Engineer: How does a nanobody grip a site where aromatic and aliphatic side chains lie among charged groups and loop backbone that needs hydrogen-bond partners? The target is [ribosomal protein bS18]-alanine N-acetyltransferase from Erysipelotrichales.

Target sequence: MLRKMEERDIQAVLEIEELCFTSRWSETMLRYEMSENEFASFYVYEAANEIVGFIDFWITFEECQLAQIAVHPSHRRKGIADLMMQKMESIANQEGCERITLEVRVSNTAARSLYAHYDYMELNIRKGYYSDNGEDALVMCKALGGGNA

Starting nanobody: EVQLVESGGGVVQPGGSLRLSCAASGFTSRTLVEYWYRQAAGIERELIASIYIGGGTDYADSVKGRFTISRDNSENTMYLQMNSLRAEDTGLYYCVKVYPGAAFGDLGDLPIHWGQGTLVTVSS

Computed backbone of the complex, before any changes:
Amino acid sequence: MLRKMEERDIQAVLEIEELCFTSRWSETMLRYEMSENEFASFYVYEAANEIVGFIDFWITFEECQLAQIAVHPSHRRKGIADLMMQKMESIANQEGCERITLEVRVSNTAARSLYAHYDYMELNIRKGYYSDNGEDALVMCKALGGGNA
Amino acid sequence: EVQLVESGGGVVQPGGSLRLSCAASGFTSRTLVEYWYRQAAGIERELIASIYIGGGTDYADSVKGRFTISRDNSENTMYLQMNSLRAEDTGLYYCVKVYPGAAFGDLGDLPIHWGQGTLVTVSS
Repeated sequence: MLRKMEERDIQAVLEIEELCFTSRWSETMLRYEMSENEFASFYVYEAANEIVGFIDFWITFEECQLAQIAVHPSHRRKGIADLMMQKMESIANQEGCERITLEVRVSNTAARSLYAHYDYMELNIRKGYYSDNGEDALVMCKALGGGNA
Repeated sequence: EVQLVESGGGVVQPGGSLRLSCAASGFTSRTLVEYWYRQAAGIERELIASIYIGGGTDYADSVKGRFTISRDNSENTMYLQMNSLRAEDTGLYYCVKVYPGAAFGDLGDLPIHWGQGTLVTVSS
């Protein structure tokens, strides 16, 4: 079940962060994001009373920015990421966003292929974007039907 | 090759003011959050100010009401206005920028970039 993040989820999200990211959100960053960032939409995916994934995205007028998405490694390939991406797109469309933008490692061919399947297009490269190894990011963008079309 | 360069540090008398700047080179991207940290000799680094993507700010109690964090997105520059400086504000001031790191499939990383610091000395 996909639902808004609550304070009780903090430790479960931090555990997923540790499993999925080499540089990760601190508890302070996470608390701000869930409670104080008025532009953030932070959702958790709960299965059998366990948090197994999360998505965080920002909506600032016409733009939606994917900030983080992760699925617990033992629950991958079950369509959880697809459901979270669909939720983000649904909310972004409802809010009148014109586009969704994200960054992905140039080496992450699986994620790049998945985003391309959802009609995200390659825009540019940001050199040295990832702090752990200096890897470049591919910036991808999906145009939405919002705005003055 | 993101590099953050702080500037504006120096020597100032108690009660004085300084304005620190943090300029990013390499790319311009929206940040999750930007911070100022400071480190006095023999003390762990202290988070003193935060500015978030929507413009929300947060401050440590030790600087609240005296320091103001701000950002000029058109110049990709963050600022720290420091007023009513005290001797205990002496230290090395670092900017930090945190960028979106979304990925699934292979693991991603939350890009956190640190500046090298600018020295602030408050002495009579």

Analyst: It has to match both shape and polarity. All the structures and binding effects discussed here are computed predictions, not measurements. Each variant is compared with the parent, the best design so far, and numbering runs sequentially along each chain, without an antibody scheme.

Engineer: What does A102L in CDR3 do?

Analyst: Predicted affinity is essentially unchanged, so the start remains the parent. Binder Ala102 touches target Leu66 and shares a backbone hydrogen bond with Ala67. Leucine also reaches the target's Gln68, Leu102 and Glu103, but that bond disappears and binder Phe104 leaves target Tyr115. The gains and losses may cancel.

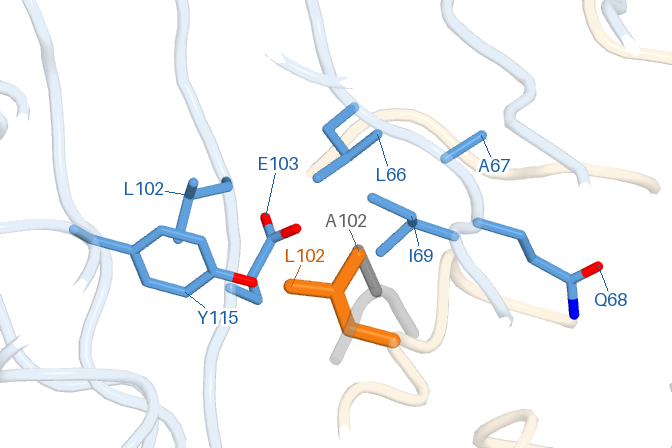
A102L, with the old side chain gray, the new one orange, and target residues including Leu66, Ala67 and Gln68 blue. These views use one predicted model apiece and draw its polar contacts as dashes; only those that persist from model to model count as bonds in the text.

Engineer: And P111L, further along CDR3?

Analyst: Predicted binding is far weaker. Binder Pro111 rests against target Tyr129 and Tyr130, and the leucine variant cannot be placed reliably. Proline probably offers the tyrosines a compact ring while restraining the loop, so it stays.

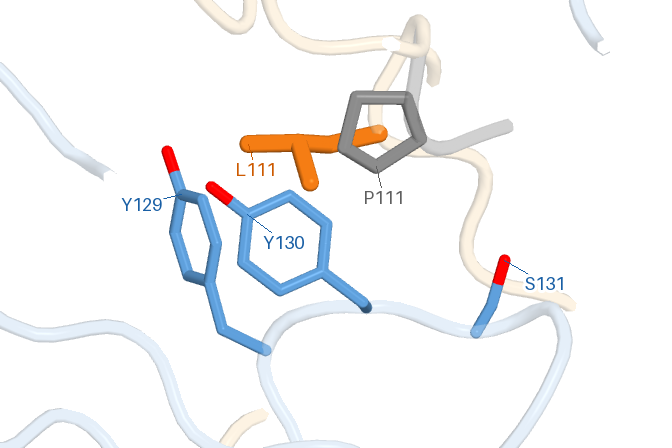
P111L beside target Tyr129, Tyr130 and Ser131.

Engineer: What about P100R with G108W, both in CDR3?

Analyst: The pair comes out behind in the prediction. Binder Pro100 lies against target Trp58, Gln65 and Ala67, while binder Gly108 bonds to the backbone of target Cys20. Larger residues may crowd these spots, but there is no dependable structure to show it.

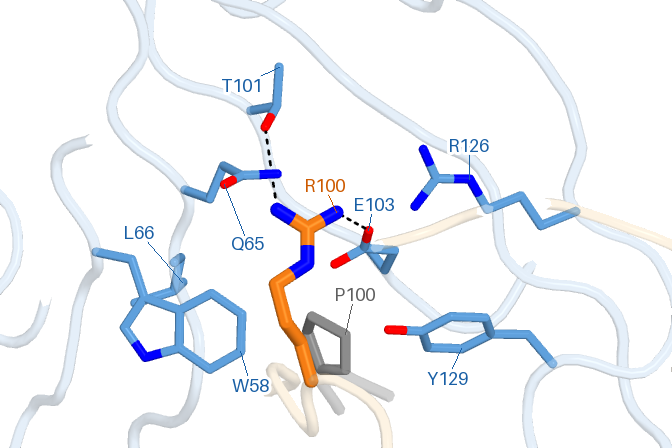
P100R amid target residues including Trp58, Gln65 and Tyr129.

Engineer: How do Y52K in CDR2 and Y99N in CDR3 fare?

Analyst: Predicted affinity decreases. Binder Tyr52 meets target Tyr32, and binder Tyr99 meets target Tyr129. Losing both aromatic pairings is a plausible cause, though the variant's placement is uncertain and neither mutation is isolated.

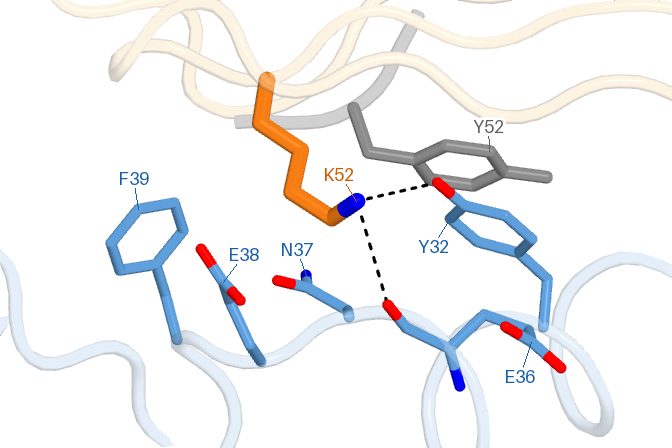
Y52K near target Tyr32, Glu36 and Phe39.

Engineer: What happens with I53M in CDR2?

Analyst: Predicted binding is stronger, and this variant becomes the parent. Isoleucine touches only target Trp58. Methionine keeps that contact, reaches target Asn37 and Phe39, and makes a backbone hydrogen bond to Tyr32. Its longer, unbranched chain seems to suit this largely aromatic patch. Elsewhere, binder Ser29 gains a hydrogen bond to target Glu103, and binder Ala102 switches its backbone bond from target Ala67 to Glu103.

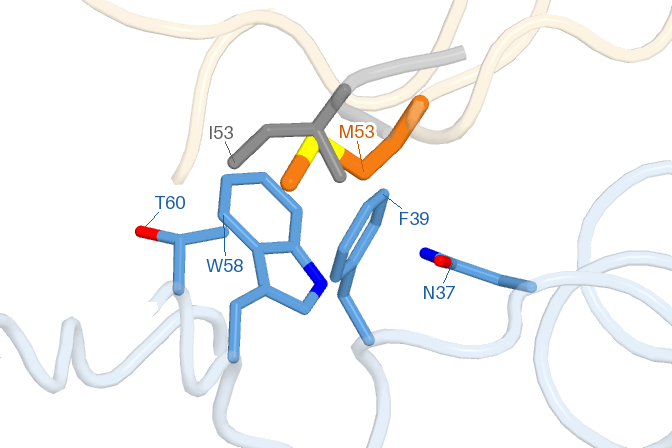
I53M with target Asn37, Phe39, Trp58 and Thr60.

Engineer: Suppose Y35W in CDR1 is combined with Y52D.

Analyst: That is expected to reduce affinity sharply. In the parent, binder Tyr35 grazes target Met29 and binder Tyr52 leans on target Tyr32. No trustworthy complex emerges for the variant. Aspartate offers no aromatic face and tryptophan may be too bulky, so either could contribute.

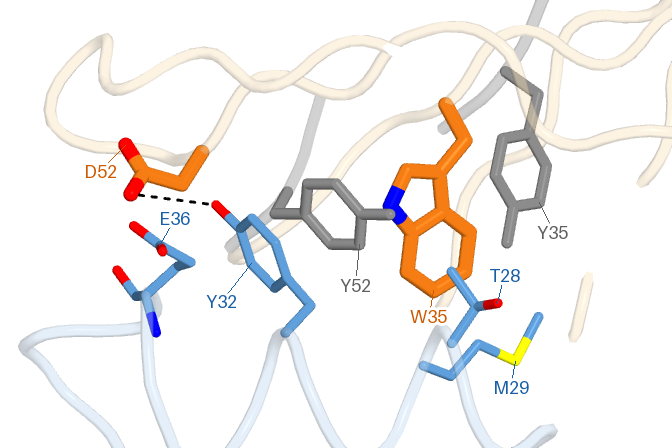
Y52D and Y35W near target Met29, Tyr32 and Glu36.

Engineer: What about L32W in CDR1 together with G108W?

Analyst: It comes out far behind in the prediction. Binder Trp32 keeps leucine's contacts with target Trp25, Met29 and Trp58, adding Gln68 and a hydrogen bond to Glu33. Binder Trp108 trades a backbone bond with target Gln68 for one with Thr22 and lies against Phe21 and Arg105. However, binder Thr28 and Ala102 lose their backbone bonds to the target, suggesting that the added bulk disturbs the fit elsewhere.

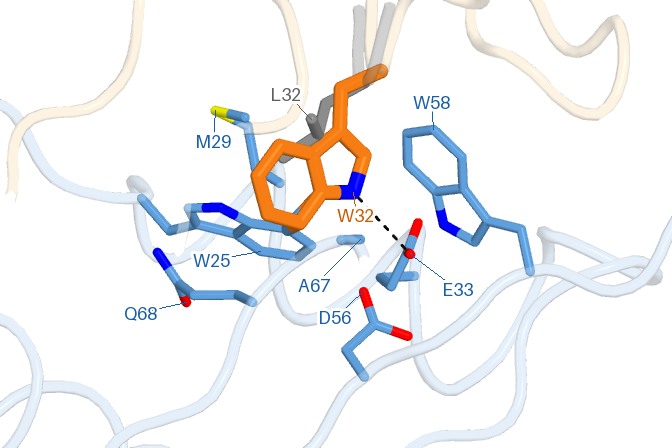
L32W among target Trp25, Met29, Glu33, Trp58 and Gln68.

Engineer: And Y52T alone?

Analyst: Predicted affinity decreases steeply. Threonine touches target Phe39 in place of Tyr32, binder Leu32 loses target Trp25 and Met29, and binder Ser29 loses its bond to target Glu103. The tyrosine ring may help seat CDR1 as well as CDR2, which also fits the variants carrying lysine or aspartate here.

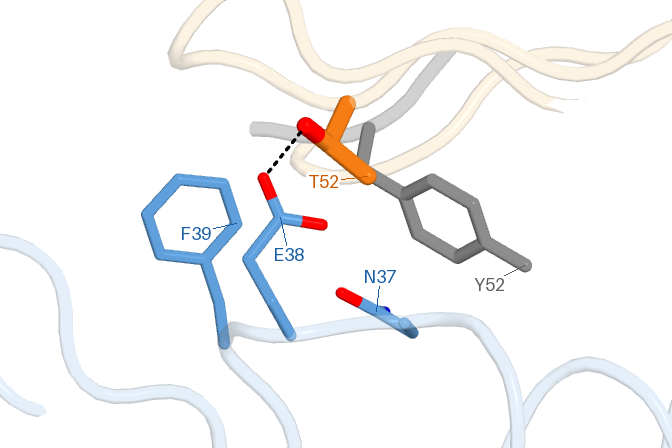
Y52T near target Asn37, Glu38 and Phe39, with the old binder laid onto the new pose.

Engineer: How does G108W do with P111F?

Analyst: Predicted binding is much weaker, with no reliable arrangement to inspect. The parent's Gly108 bonds through its backbone to target Gln68, and its Pro111 sits against target Tyr129 and Tyr130. Glycine and proline both have unusual backbone preferences, so replacing them may reshape the loop.

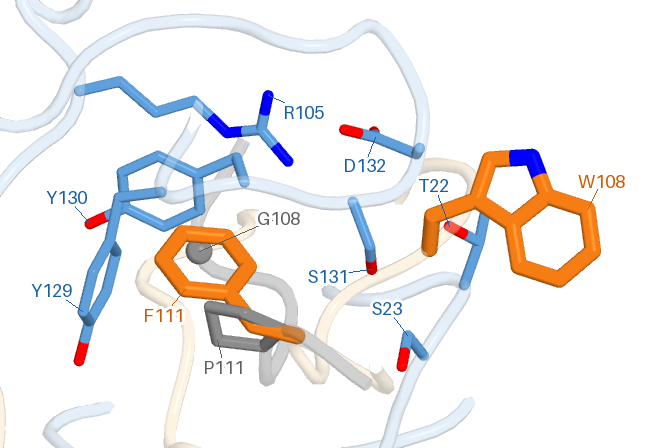
G108W and P111F laid onto the earlier design's pose, near target Thr22, Tyr129 and Tyr130.

Engineer: What does L32V with A102L give?

Analyst: The pair comes out ahead in the prediction, and both mutations carry forward. Binder Val32 retains target Trp25 and Trp58 while releasing Met29. Binder Leu102 gives up the backbone bond to target Glu103 but extends its packing from Leu66 to the target's Gln68, Ile69 and Leu102. Next door, binder Ala103 gains a backbone bond with target Ile69. A102L alone is neutral in the starting design, so the benefit could come from valine, the combination or the changed parent.

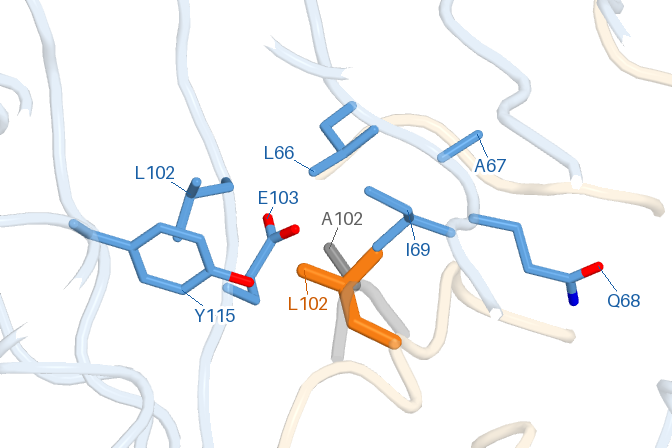
A102L beside the target's Leu66, Gln68, Ile69 and Leu102.

Engineer: And L107V with D109G in CDR3?

Analyst: Predicted affinity increases, making this the new parent. Binder Leu107 covers target Cys20, Phe21 and Thr22, whereas valine only brushes Thr22. Binder Asp109 sits close to the similarly charged target Asp132, while glycine makes backbone hydrogen bonds to target Thr22, Arg105 and Asp132. Charge relief and a freer backbone may outweigh the lost packing, though the mutations are not separated. Binder Leu102 also shifts, now touching target Phe21 and bonding to the backbone of Ile69.

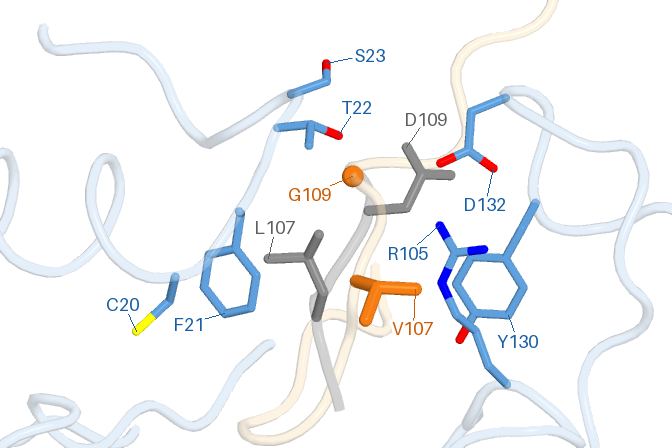
D109G and L107V near target Phe21, Thr22, Arg105 and Asp132.

Engineer: What about T31F in CDR1 with F104L in CDR3?

Analyst: They are expected to reduce affinity greatly. Binder Thr31 hardly reaches target Trp58, but binder Phe104 nestles among target Ile69, Ala81, Ala110, Ala111 and Leu114. Leucine may underfill that hydrophobic pocket, or the new CDR1 ring may clash. Without a credible pose, both remain possible.

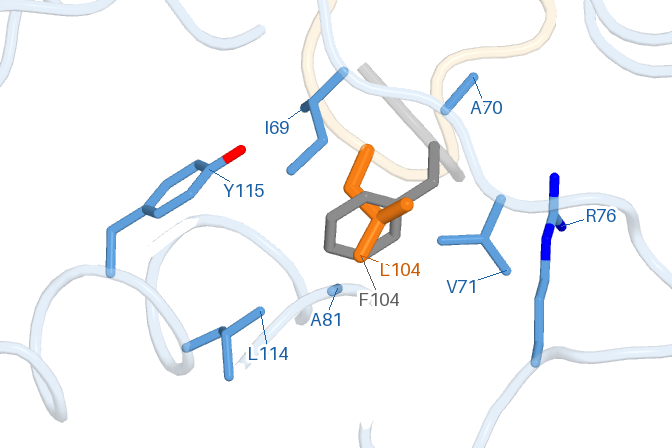
F104L among target Ile69, Ala81, Leu114 and Tyr115.

Engineer: How does Y35F compare?

Analyst: Predicted binding is about the same, and the parent stays. Tyrosine's faint contact with target Met29 fades with phenylalanine. Target Tyr32 loses backbone bonds from binder Met53 and Gly56 but gains one from binder Thr57. The hydroxyl at position 35 appears to contribute little.

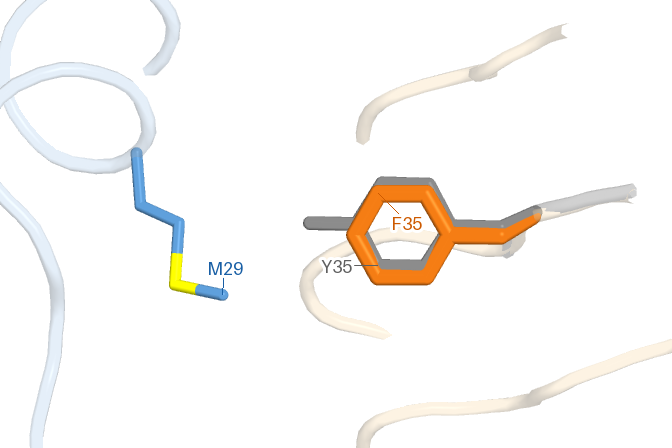
Y35F beside target Met29.

Engineer: What follows from G109D with L110G in CDR3?

Analyst: Predicted binding is weaker. Binder Asp109 keeps backbone bonds to target Arg105 and Asp132 but loses the one to Thr22. Binder Leu110 lies along target Ser23, Arg24 and Trp25 and bonds to Ser23, whereas glycine offers just a backbone bond to target Ser131. Lost packing, the returning charge or both could be responsible.

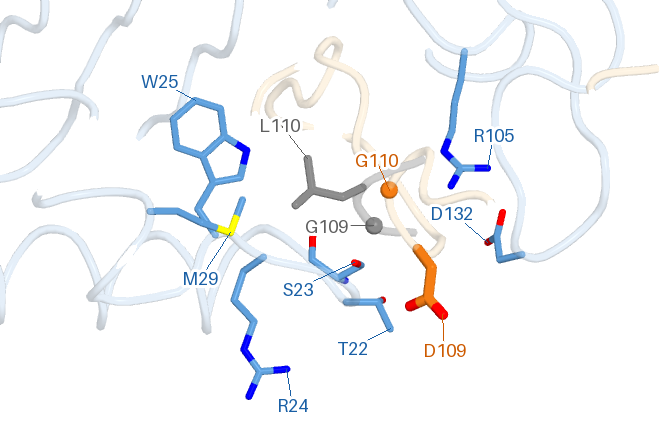
G109D and L110G with target Thr22, Ser23, Arg24, Trp25 and Asp132.

Engineer: And V33S in CDR1?

Analyst: It falls far behind in the prediction and has no well-defined placement. Binder Val33 only skims target Met29, so the contacts do not explain so large a loss. Valine may support the nanobody's own loop structure.

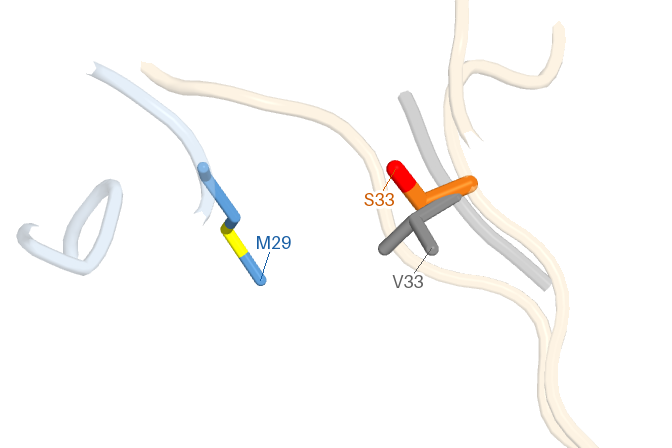
V33S laid onto the earlier design's pose, beside target Met29.

Engineer: What do G56E in CDR2 and L110E do?

Analyst: Predicted affinity decreases markedly. Binder Glu56 replaces glycine's backbone bond to target Tyr32 with packing, and brings its charge near target Glu36. Binder Glu110 keeps target Ser23 and Trp25 but loses Arg24 and the backbone bond to Ser23. Binder Met53 also loses target Asn37. Repulsion and poorer packing plausibly add up.

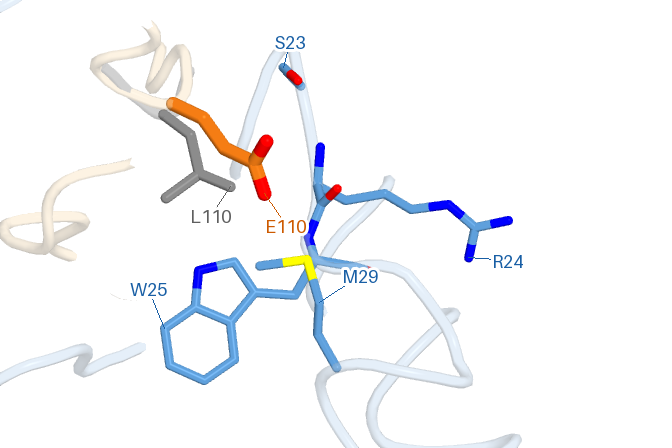
L110E near target Ser23, Arg24, Trp25 and Met29.

Engineer: How about M53I with G108L?

Analyst: Much weaker binding is predicted. Binder Ile53 holds target Phe39 and Trp58 but loses Asn37 and the bond to Tyr32, consistent with methionine's earlier advantage. Binder Leu108 adds packing against target Phe21 and Arg105, yet binder Phe104 loses target Ala110 and Ala111, and binder Gly109 loses its bond to target Thr22. Both mutations may contribute.

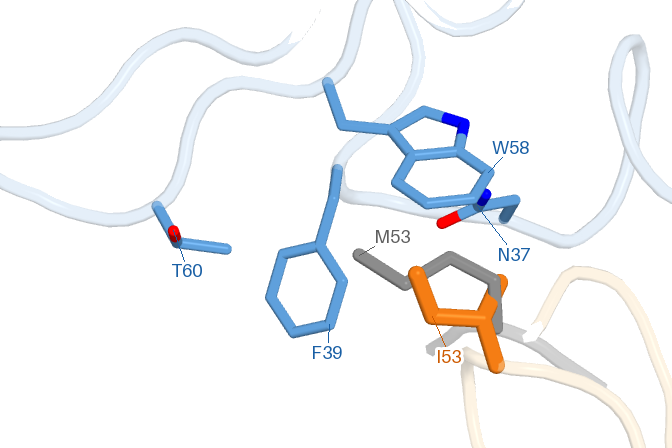
M53I with target Asn37, Phe39 and Trp58.

Engineer: And G105L with G108K in CDR3?

Analyst: This variant is expected to reduce affinity substantially. Binder Gly105 sits at the fringe of target Arg76 and Asn108, and binder Gly108 shares a backbone bond with target Thr22. The new geometry is unresolved, but side chains here may obstruct the turns that glycine permits.

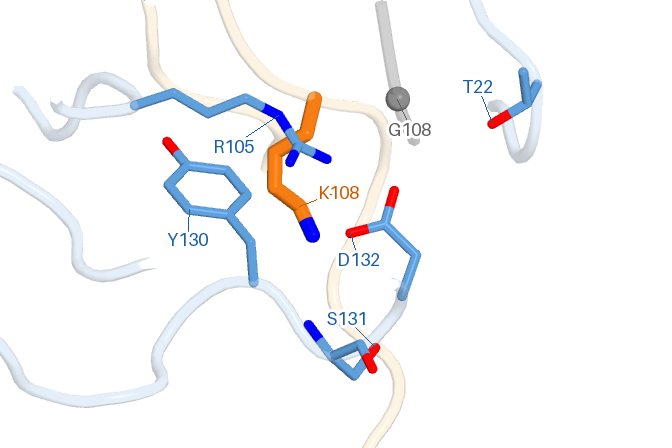
G108K laid onto the earlier design's pose, near target Thr22, Arg105 and Asp132.

Engineer: Which design leads overall?

Analyst: The one carrying L32V, I53M, A102L, L107V and D109G. It comes out far ahead of the start in the prediction, and its interface is modelled with confidence.

Final nanobody: EVQLVESGGGVVQPGGSLRLSCAASGFTSRTVVEYWYRQAAGIERELIASIYMGGGTDYADSVKGRFTISRDNSENTMYLQMNSLRAEDTGLYYCVKVYPGLAFGDVGGLPIHWGQGTLVTVSS

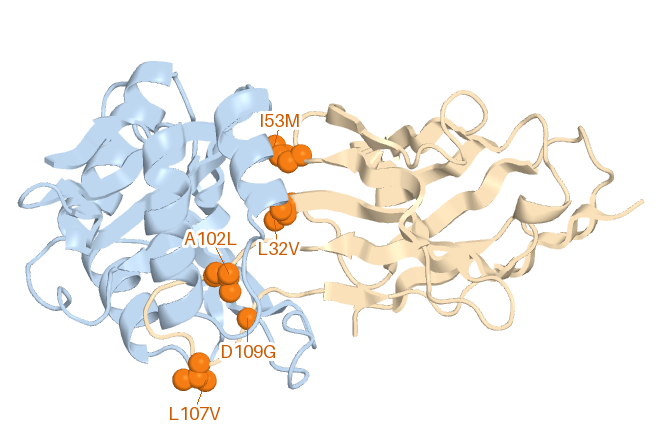
The whole final complex, with the target pale blue, the binder pale orange and side chains that differ from the start as orange spheres.

Engineer: So what does this target want from a binder?

Analyst: The predictions favor a CDR3 that combines hydrophobic packing with backbone hydrogen bonds. Binder Phe104 fills the pocket around target Ile69 and Leu114, binder Leu110 covers target Ser23 through Trp25, and binder Pro100 and Pro111 meet target aromatic rings. Glycines at binder positions 108 and 109 bond to target Thr22. Among these, only Pro111 has support from a single mutation.

In CDR2, they favor aromatic Tyr52 against target Tyr32 and flexible, hydrophobic Met53 across target Asn37, Phe39 and Trp58. In CDR1, they favor keeping Val33, and a compact Val32 in company with CDR3's Leu102, while position 35 accepts tyrosine or phenylalanine.

They disfavor small or charged replacements for binder Tyr52 and serine at position 33. Paired mutations also suggest avoiding acidic side chains near target Glu36 or Asp132, and bulk at binder position 108. Extra contacts are not expected to enhance affinity reliably when they cost packing or backbone bonds elsewhere.